A minibinder for a V4R domain-containing protein

The target was a V4R domain-containing protein from Sporomusaceae. All structures and outcomes here were predicted by a model, and none was tested experimentally.

Target sequence: MERRYPFSWELLGGLNEGRPTLGRYARLEAYRLMQYTMRDVLEERLGTQQTEGLFYQAGQLAGKEFYQHMIGETHEGQWLLRRLQQVLREMGLGLLRLEEAAPDNSRFVFVLKEDLDCSGGPTKGYSSCYFDAGVFSGVLEAFFQQPYDVVETECWSLGDERCRFEAKVGQGLGQAFCDSSLVHG

Starting design: MELQKLKDFLEKGDEPELELEVTKEELEEVLEEIKKYYKERGYKMFAFRSNEGNLLVILQSNDEDDDEMIFISVKRTEDGDRFHVTIRVDELED

Folding the sequences together gives this model.
């Protein structure tokens, strides 16, 4: 059966046309209204776990698209973090910092402040940022050519002052190739 | 001599990039000197590998208002006995 809604980058539109008065600007509330009402409807139909999984998968798709269209091919891996910081800031998704990196690429920890999905919102007693976790997963997979599973370990919605994401190689073999200290032959 | 080039680079602080070619022993000295210099100044060091297996190092200021980062790339030379080290000091564009 033919799909009506396959994602493509052009769906984001010509950023300099179509909105001559409003431009690229949209209020945070419009974004959150759409996301959280969609989340409510999906949860009613599919249950909590499937809904969270769908947002995570959507994030993975978005992360791969960010890599392809905004971060761009890079020959030096350290620029991946800088470019991702710039992209997330430009899109208003959050202010990214690195907190941990395993020398063998097996694990990374990212911190977002001012997270688009949850910062400034209510304390809920559970994590909210499945889309963002997916974004990190998609970017890392696109760059390293191996899967990463990403879990949010701190969240504004849990009462934390930041959102913290732990990324681990998911069934990959990357650590077998990398040295954990300095340089190896 | 390469270690002295590094020390001069760090002390002057007026150039955004330094390139070195070093032996393995010199590499260890260079990386240790960089780690020591920036740790004293409130930076945290991260090391990982590129998708090609080259060592990458990032130093990030512990001060969240300071967007300066130092990026280090270490690549073996074609003969395999030496390493090409690139050190870049970068600030996030507004």
């Amino acid at each position: 059966m033919e799909r009506r809604y396959p994602f493509s980058w052009e769906l984001l539109g010509g950023l300099n046309e179509g909105r001559p008065t409003l431009g690229r600007y949209a209020r945070l509330e419009a974004y959150r209204l759409m996301q959280y009402t969609m989340r409510d409807v999906l949860e009613e139909r599919l249950g909590t776990q499937q809904t969270e999984g769908l947002f995570y998968q959507a994030g993975q798709l978005a992360g791969k698209e960010f890599y392809q269209h905004m971060i761009g091919e890079t020959h030096e891996g350290q620029w991946l973090l800088r470019r991702l910081q710039q992209v997330l800031r430009e899109m208003g998704l959050g202010l990214l910092r690195l907190e941990e990196a395993a020398p063998d690429n097996s694990r990374f920890v990212f911190v977002l402040k001012e997270d688009l999905d949850c910062s400034g919102g209510p304390t809920k007693g559970y994590s909210s940022c499945y889309f963002d976790a997916g974004v990190f997963s998609g970017v890392l997979e696109a760059f390293f050519q191996q899967p990463y599973d990403v879990v949010e370990t701190e969240c504004w919605s849990l009462g934390d002052e930041r959102c913290r994401f732990e990324a681990k190689v998911g069934q990959g073999l990357g650590q077998a190739f990398c040295d954990s200290s300095l340089v190896h032959g | 001599m390469e270690l002295q080039k590094l020390k001069d680079f760090l002390e002057k602080g007026d150039e955004p990039e330094l390139e070195l070619e070093v032996t393995k022993e010199e590499l260890e000295e260079v990386l240790e000197e960089i780690k020591k210099y920036y740790k004293e100044r409130g930076y945290k060091m991260f090391a990982f590998r590129s998708n090609e297996g080259n060592l990458l190092v990032i130093l990030q200021s512990n001060d969240e208002d300071d967007d300066e980062m130092i990026f280090i790339s270490v690549k073996r030379t074609e003969d395999g006995d030496r390493f090409h080290v690139t050190i870049r000091v970068d600030e996030l564009e507004d």

The 94-residue binder began with its strands laid against the target. Binder Phe46 and Gln60 met the target strand around Arg97 to Glu100, while binder Ile58, Met69, Phe71 and Asp90 faced the target helix carrying Gln78, Trp79, Leu81 and Arg82. Each candidate made its changes to the best design so far and was compared with it.

1. With F71L in strand 4 and R88V in strand 5, predicted binding went up. Leu71 kept the phenylalanine's contacts with target Gln78, Trp79 and Arg82. Val88 gave up the arginine's salt bridge to target Glu76 and settled against Trp79, whose broad ring plausibly suited a nonpolar neighbour. Neither change could be credited alone, and both were carried forward.

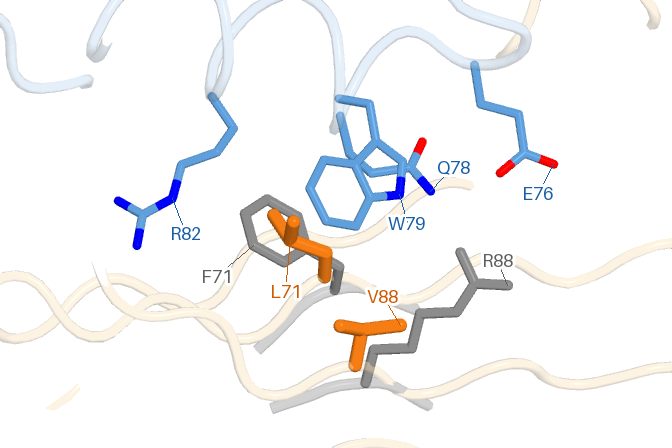
F71L and R88V near target Glu76, Gln78, Trp79 and Arg82, with old side chains gray, new ones orange and target residues blue. In every panel, a dashed line is a polar contact in that particular model; the text follows the consensus of the predictions, so the two can differ.

2. K44E and F48S, both in strand 2, produced about equivalent predicted binding. Glu44 lost the hydrogen bond to the backbone of target Glu99. Ser48 touched target Pro103 in place of Gly77, Gln78, Leu81 and Phe108. New hydrogen bonds from the backbones of binder Arg49 and Ile72 may have compensated. The pair was not kept.

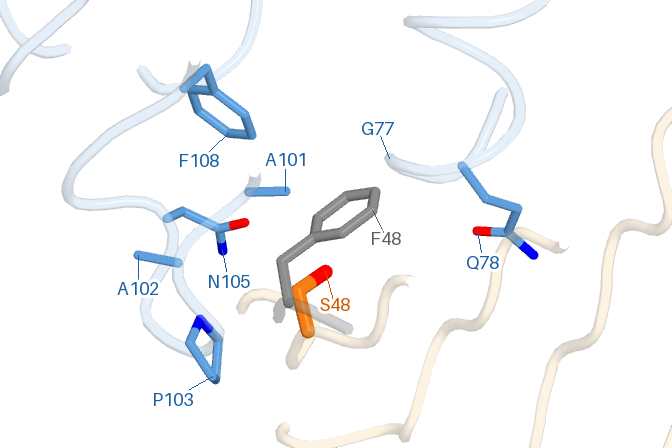
F48S with target Gly77, Gln78, Pro103 and Phe108.

3. Following R49A in strand 2 and L71K in strand 4, the target was expected to be bound far worse. The model could not place the binder reliably, so the new contacts were unknown. Arg49 had bonded to target Asn105 through its backbone, which alanine could in principle also do. A charge replacing Leu71 beside target Trp79 was the likelier problem.

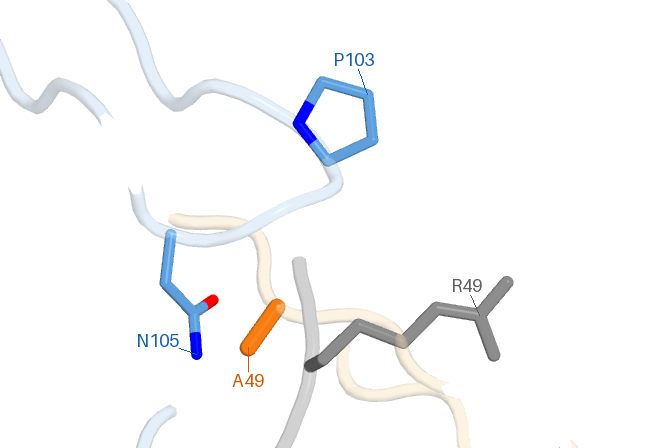
R49A, laid onto the earlier design's pose, near target Pro103 and Asn105.

4. Carrying E68M in a loop and L71K, the binder formed a much weaker predicted interaction. Again no trustworthy arrangement emerged. Glu68 had only grazed target Arg82, so suspicion fell on the recurring lysine, which would put positive charge near that arginine in place of nonpolar packing. L71K was never tried alone, however.

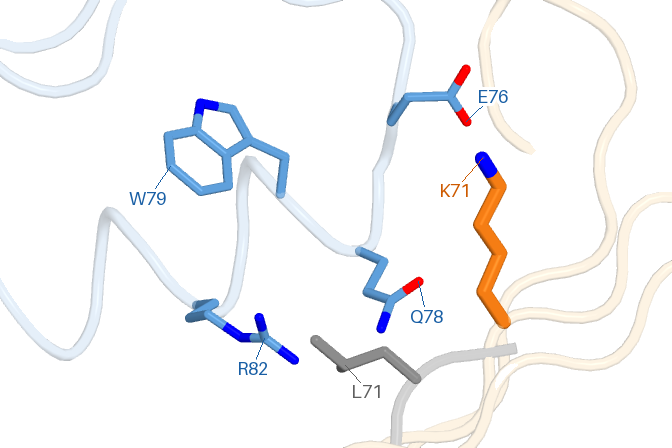
L71K with target Glu76, Gln78, Trp79 and Arg82.

5. For F46L and A47Q in strand 2, the prediction was worse binding. Phe46 had covered target Leu98 through Ala101, whereas Leu46 no longer reached Ala101. Position 47 stayed marginal with either side chain, and binder Leu71 slipped off target Arg82. A flat ring probably covered this stretch of strand better than leucine did.

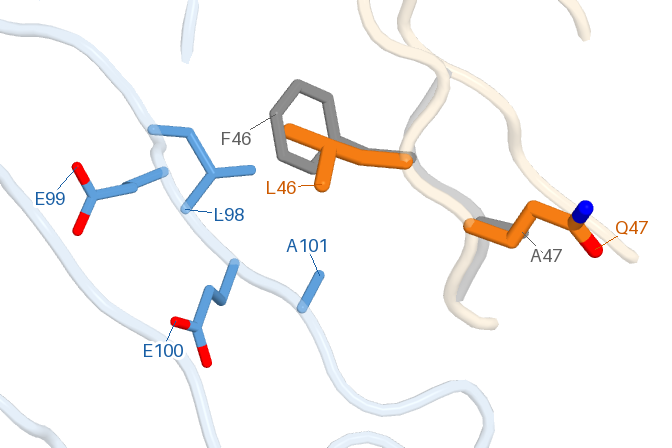
F46L and A47Q beside target Leu98 through Ala101.

6. With Q60E, L71I and D90G, in strands 3, 4 and 5, the binder was severely impaired in predicted binding. Glu60 kept its contacts and added a hydrogen bond to target Gln85. Ile71 lost target Arg82, and Gly90 lost both the salt bridge to Arg82 and the contact with Trp79. Weakening the hold on this target helix may have outweighed the new bond.

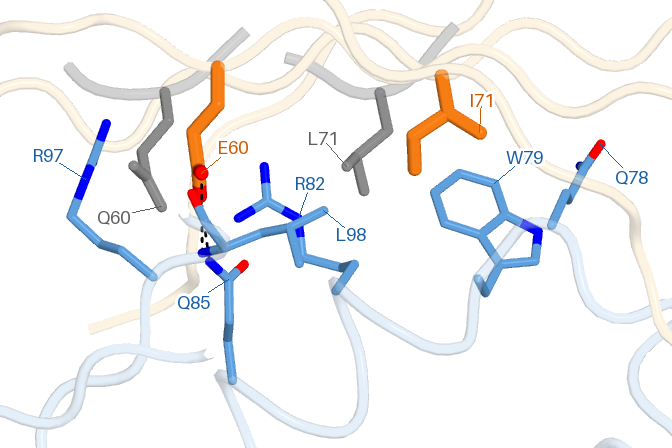
Q60E and L71I with target Trp79, Arg82, Gln85 and Arg97.

7. With S73A in strand 4 and the loop changes E64L and E91D, predicted binding went down. Leu64 traded a salt bridge with target Lys113 for packing against Leu95, Arg97 and Lys113. Ala73 could not keep the serine's hydrogen bond to target Glu76, and position 91 remained peripheral. Either polar loss might have mattered, as might binder Phe48 leaving target Gly77 and Gln78.

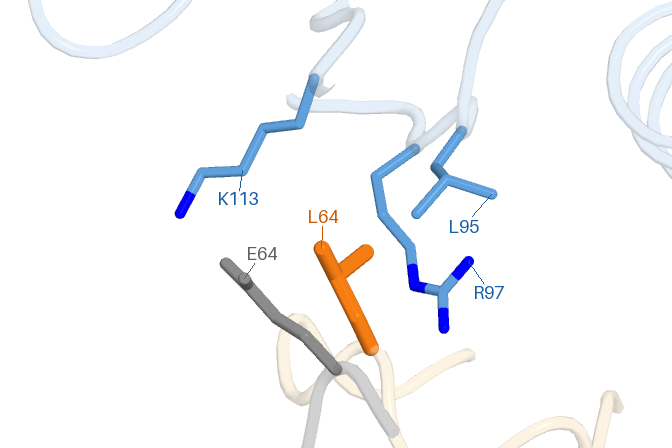
E64L with target Leu95, Arg97 and Lys113.

8. R49Q, L56F and M69L, in strands 2, 3 and 4, produced tighter predicted binding. Gln49 kept the backbone bond to target Asn105, added a hydrogen bond to the backbone of Pro103 and rested against Phe177. Phe56 offered a larger surface to the same target stretch, Glu76 to Gln78. Leu69 reached target Leu81 as well as Arg82, a natural nonpolar match. Any of these could have helped, and all were carried forward.

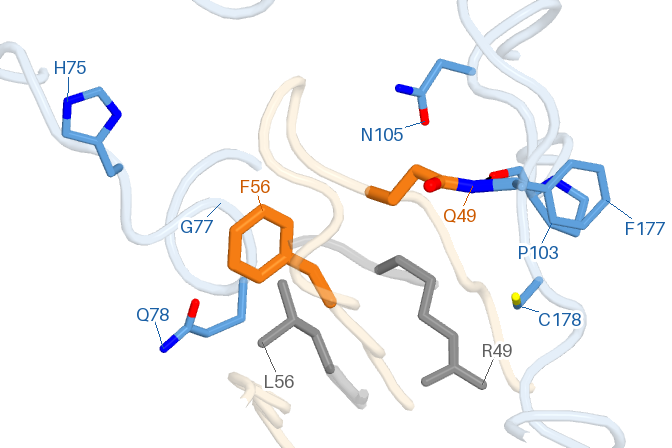
R49Q and L56F with target Gly77, Gln78, Pro103, Asn105 and Phe177.

9. Following E28R and L31I in helix 2, together with L71A, the target was expected to be bound worse. Arg28 gained a salt bridge to target Asp179, and both new helix residues met target Leu182. Ala71 still touched target Gln78 and Trp79, but binder Leu69 lost target Leu81. Alanine perhaps filled too little space against the target helix for the gains to compensate.

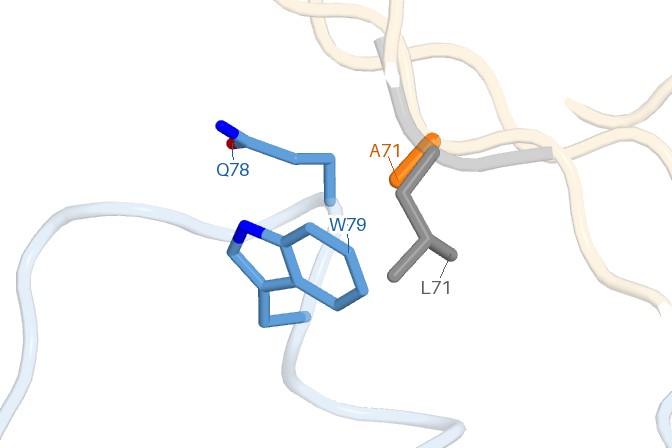
L71A with target Gln78 and Trp79.

10. Carrying L27Y in helix 2, F46T in strand 2 and I58M in strand 3, the binder formed a far weaker predicted interaction. Its placement was too uncertain to read contacts. Leu27 had made no lasting contact, whereas Phe46 had covered target Leu98 through Ala101 and Ile58 had met target Leu81. Disturbing those packing sites was a plausible cause.

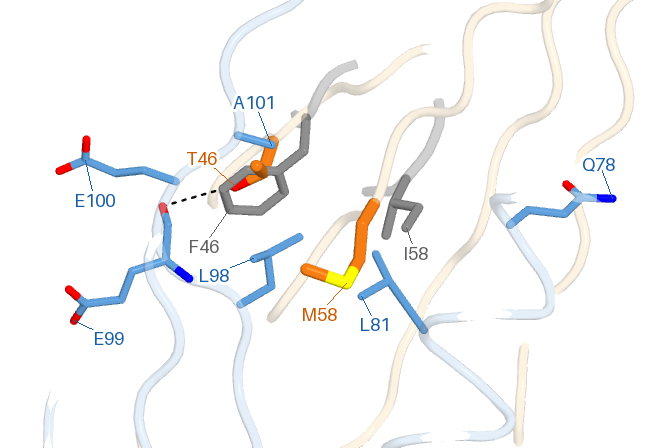
F46T and I58M with target Gln78, Leu81 and Leu98 through Ala101.

11. For F46I, L55N and L69D, in strands 2, 3 and 4, the prediction was much worse binding. Ile46 held target Leu98 and Ala101 but lost Glu99 and Glu100. Asn55 gave up faint contacts with target Cys178 and Val183. Asp69 gained a salt bridge to target Arg82 but left Leu81. The new charge pair apparently could not offset the lost packing.

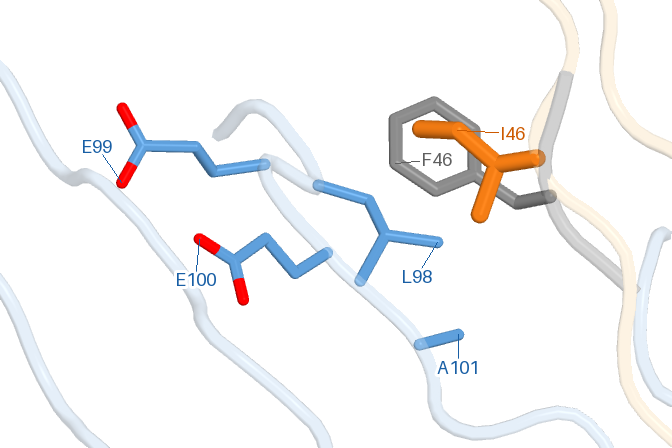
F46I beside target Leu98 through Ala101.

12. With L55V in strand 3 and the loop changes E52Q and E91R, the binder was essentially unchanged in predicted binding. Positions 52 and 91 still only brushed target His75 and Arg82, respectively, and Val55 drew away from target Cys178 and Val183. These edge positions seemed to contribute little, even with a charge reversed. None of the changes was kept.

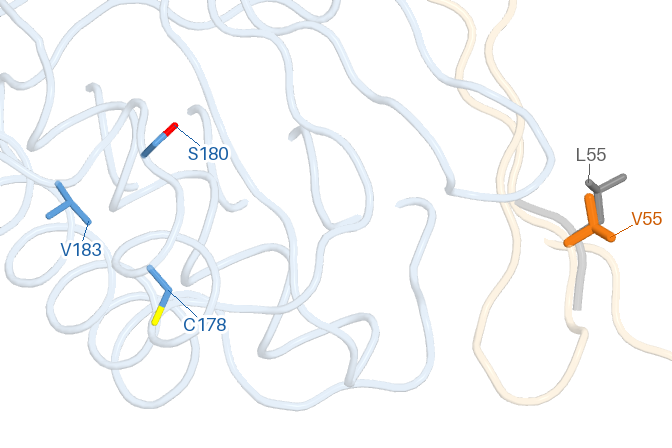
L55V near target Cys178, Ser180 and Val183.

13. With the loop changes E91Q and L92I, predicted binding stayed about where it was. Gln91 remained at the fringe of target Arg82. Ile92 kept the leucine's contact with Arg82 but lost target Gln86, which suggested that this outer contact was dispensable. The best design so far stood.

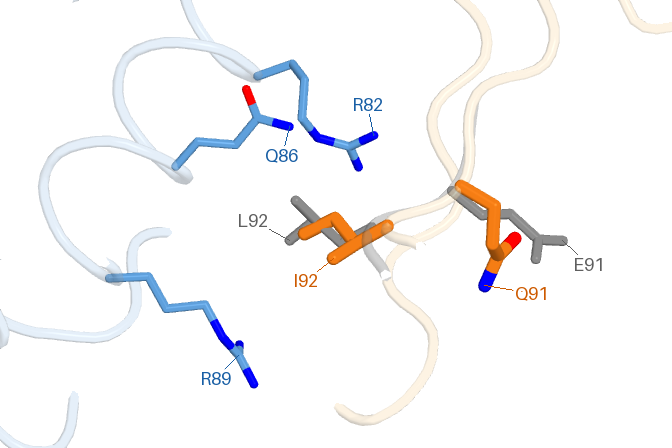
L92I and E91Q with target Arg82, Gln86 and Arg89.

14. K12E in helix 1, K24E in helix 2 and L55P in strand 3 produced looser predicted binding. None of the new residues held on to the target. Proline lacks a backbone NH and fits strands poorly, so it may have distorted the sheet. Consistent with that, binder Phe48 lost target Gly77 and Phe144, and binder Gln49 lost its bond to target Pro103. The added negative charge could also have contributed.

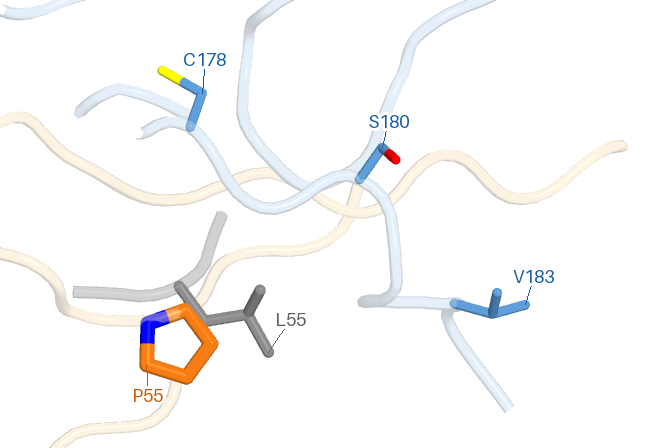
L55P near target Cys178, Ser180 and Val183.

15. Following F46V in strand 2, I58A in strand 3 and D94Q at the chain's end, the target was expected to be bound far worse. Val46 lost target Glu99 and Glu100, as isoleucine had, and Ala58 scarcely reached target Leu81. Gln94 shed only a faint contact with target Arg89. Shrinking both nonpolar side chains probably left the interface underfilled.

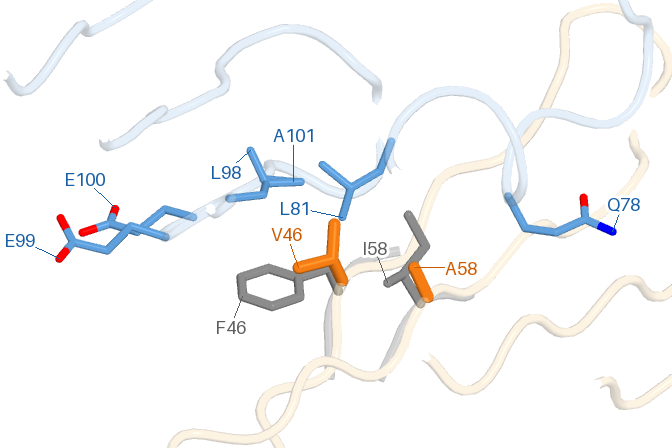
F46V and I58A with target Gln78, Leu81 and Leu98 through Ala101.

16. Carrying K44G in strand 2 and D90I in strand 5, the binder formed a weaker predicted interaction. Gly44 lost the hydrogen bond to the backbone of target Glu99. Ile90 stayed against target Trp79 but could not pair with Arg82. Since candidate 2 had tolerated losing the Glu99 bond, the missing salt bridge was the stronger suspect, although glycine might also have loosened the strand.

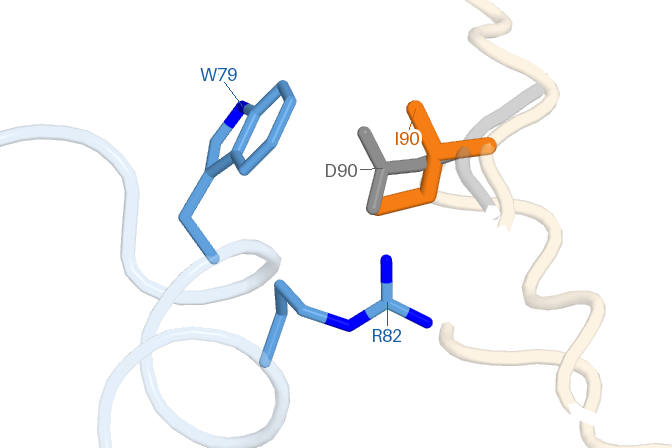
D90I with target Trp79 and Arg82.

17. For L55M in strand 3 and F83L in strand 5, the prediction was little or no change in binding. Met55 lost the leucine's slight contact with target Cys178 and Val183, and position 83 engaged the target with neither side chain. Such conservative swaps outside the main interface probably had little to disturb. They were not kept.

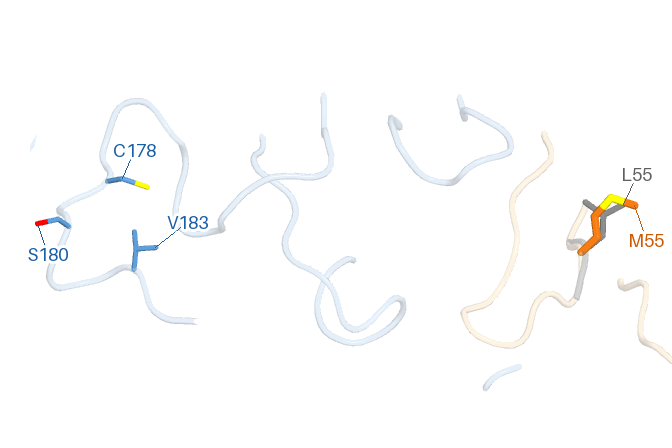
L55M near target Cys178, Ser180 and Val183.

18. With E64P in a loop and V88Y in strand 5, the binder was about unchanged in predicted binding. Pro64 stayed against target Arg97 without the salt bridge to Lys113, so that bridge alone was unlikely to explain candidate 7. Tyr88 lay against target Trp79 as valine had, suggesting room for either size. Neither change was kept.

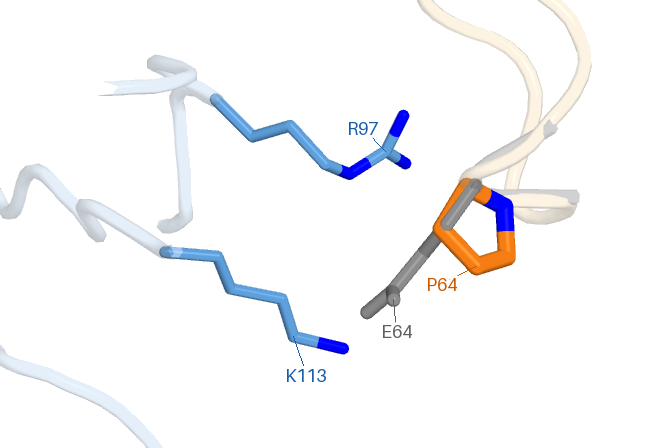
E64P with target Arg97 and Lys113.

The best design overall was candidate 8, which carried R49Q, L56F, M69L, F71L and R88V. It had a confidently modelled interface and was predicted to bind better than the starting design.

Final design: MELQKLKDFLEKGDEPELELEVTKEELEEVLEEIKKYYKERGYKMFAFQSNEGNLFVILQSNDEDDDELILISVKRTEDGDRFHVTIVVDELED

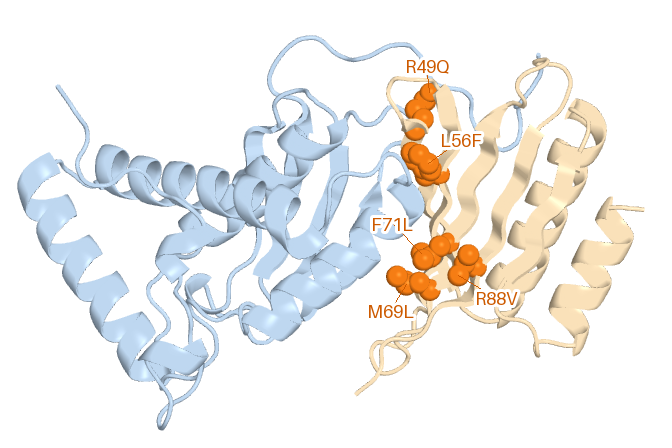
The final complex, with the target pale blue, the binder pale orange and side chains that differ from the start as orange spheres.

The predictions favored a binder that covered both the target helix around Trp79 and the target strand from Leu98 to Ala101, though changes always came in groups and single-position preferences remained inferences. On the helix and its approach, they favored nonpolar binder side chains: Phe56 over target Glu76 to Gln78, Ile58 and Leu69 against Leu81, and Leu71 and either valine or tyrosine at 88 against Trp79. On the strand they favored binder Phe46, since every smaller replacement came with poorer predicted binding. The favored polar partners were binder Asp90 for target Arg82 and binder Gln49 for target Pro103 and Asn105.

The predictions argued against shrinking binder positions 46, 58 or 71, placing lysine at 71 or aspartate at 69, removing the acid at 90, and putting proline in the strand at 55. Binder positions 52, 64, 83, 91 and 92 appeared more forgiving, and a new salt bridge did not rescue candidates that gave up central packing.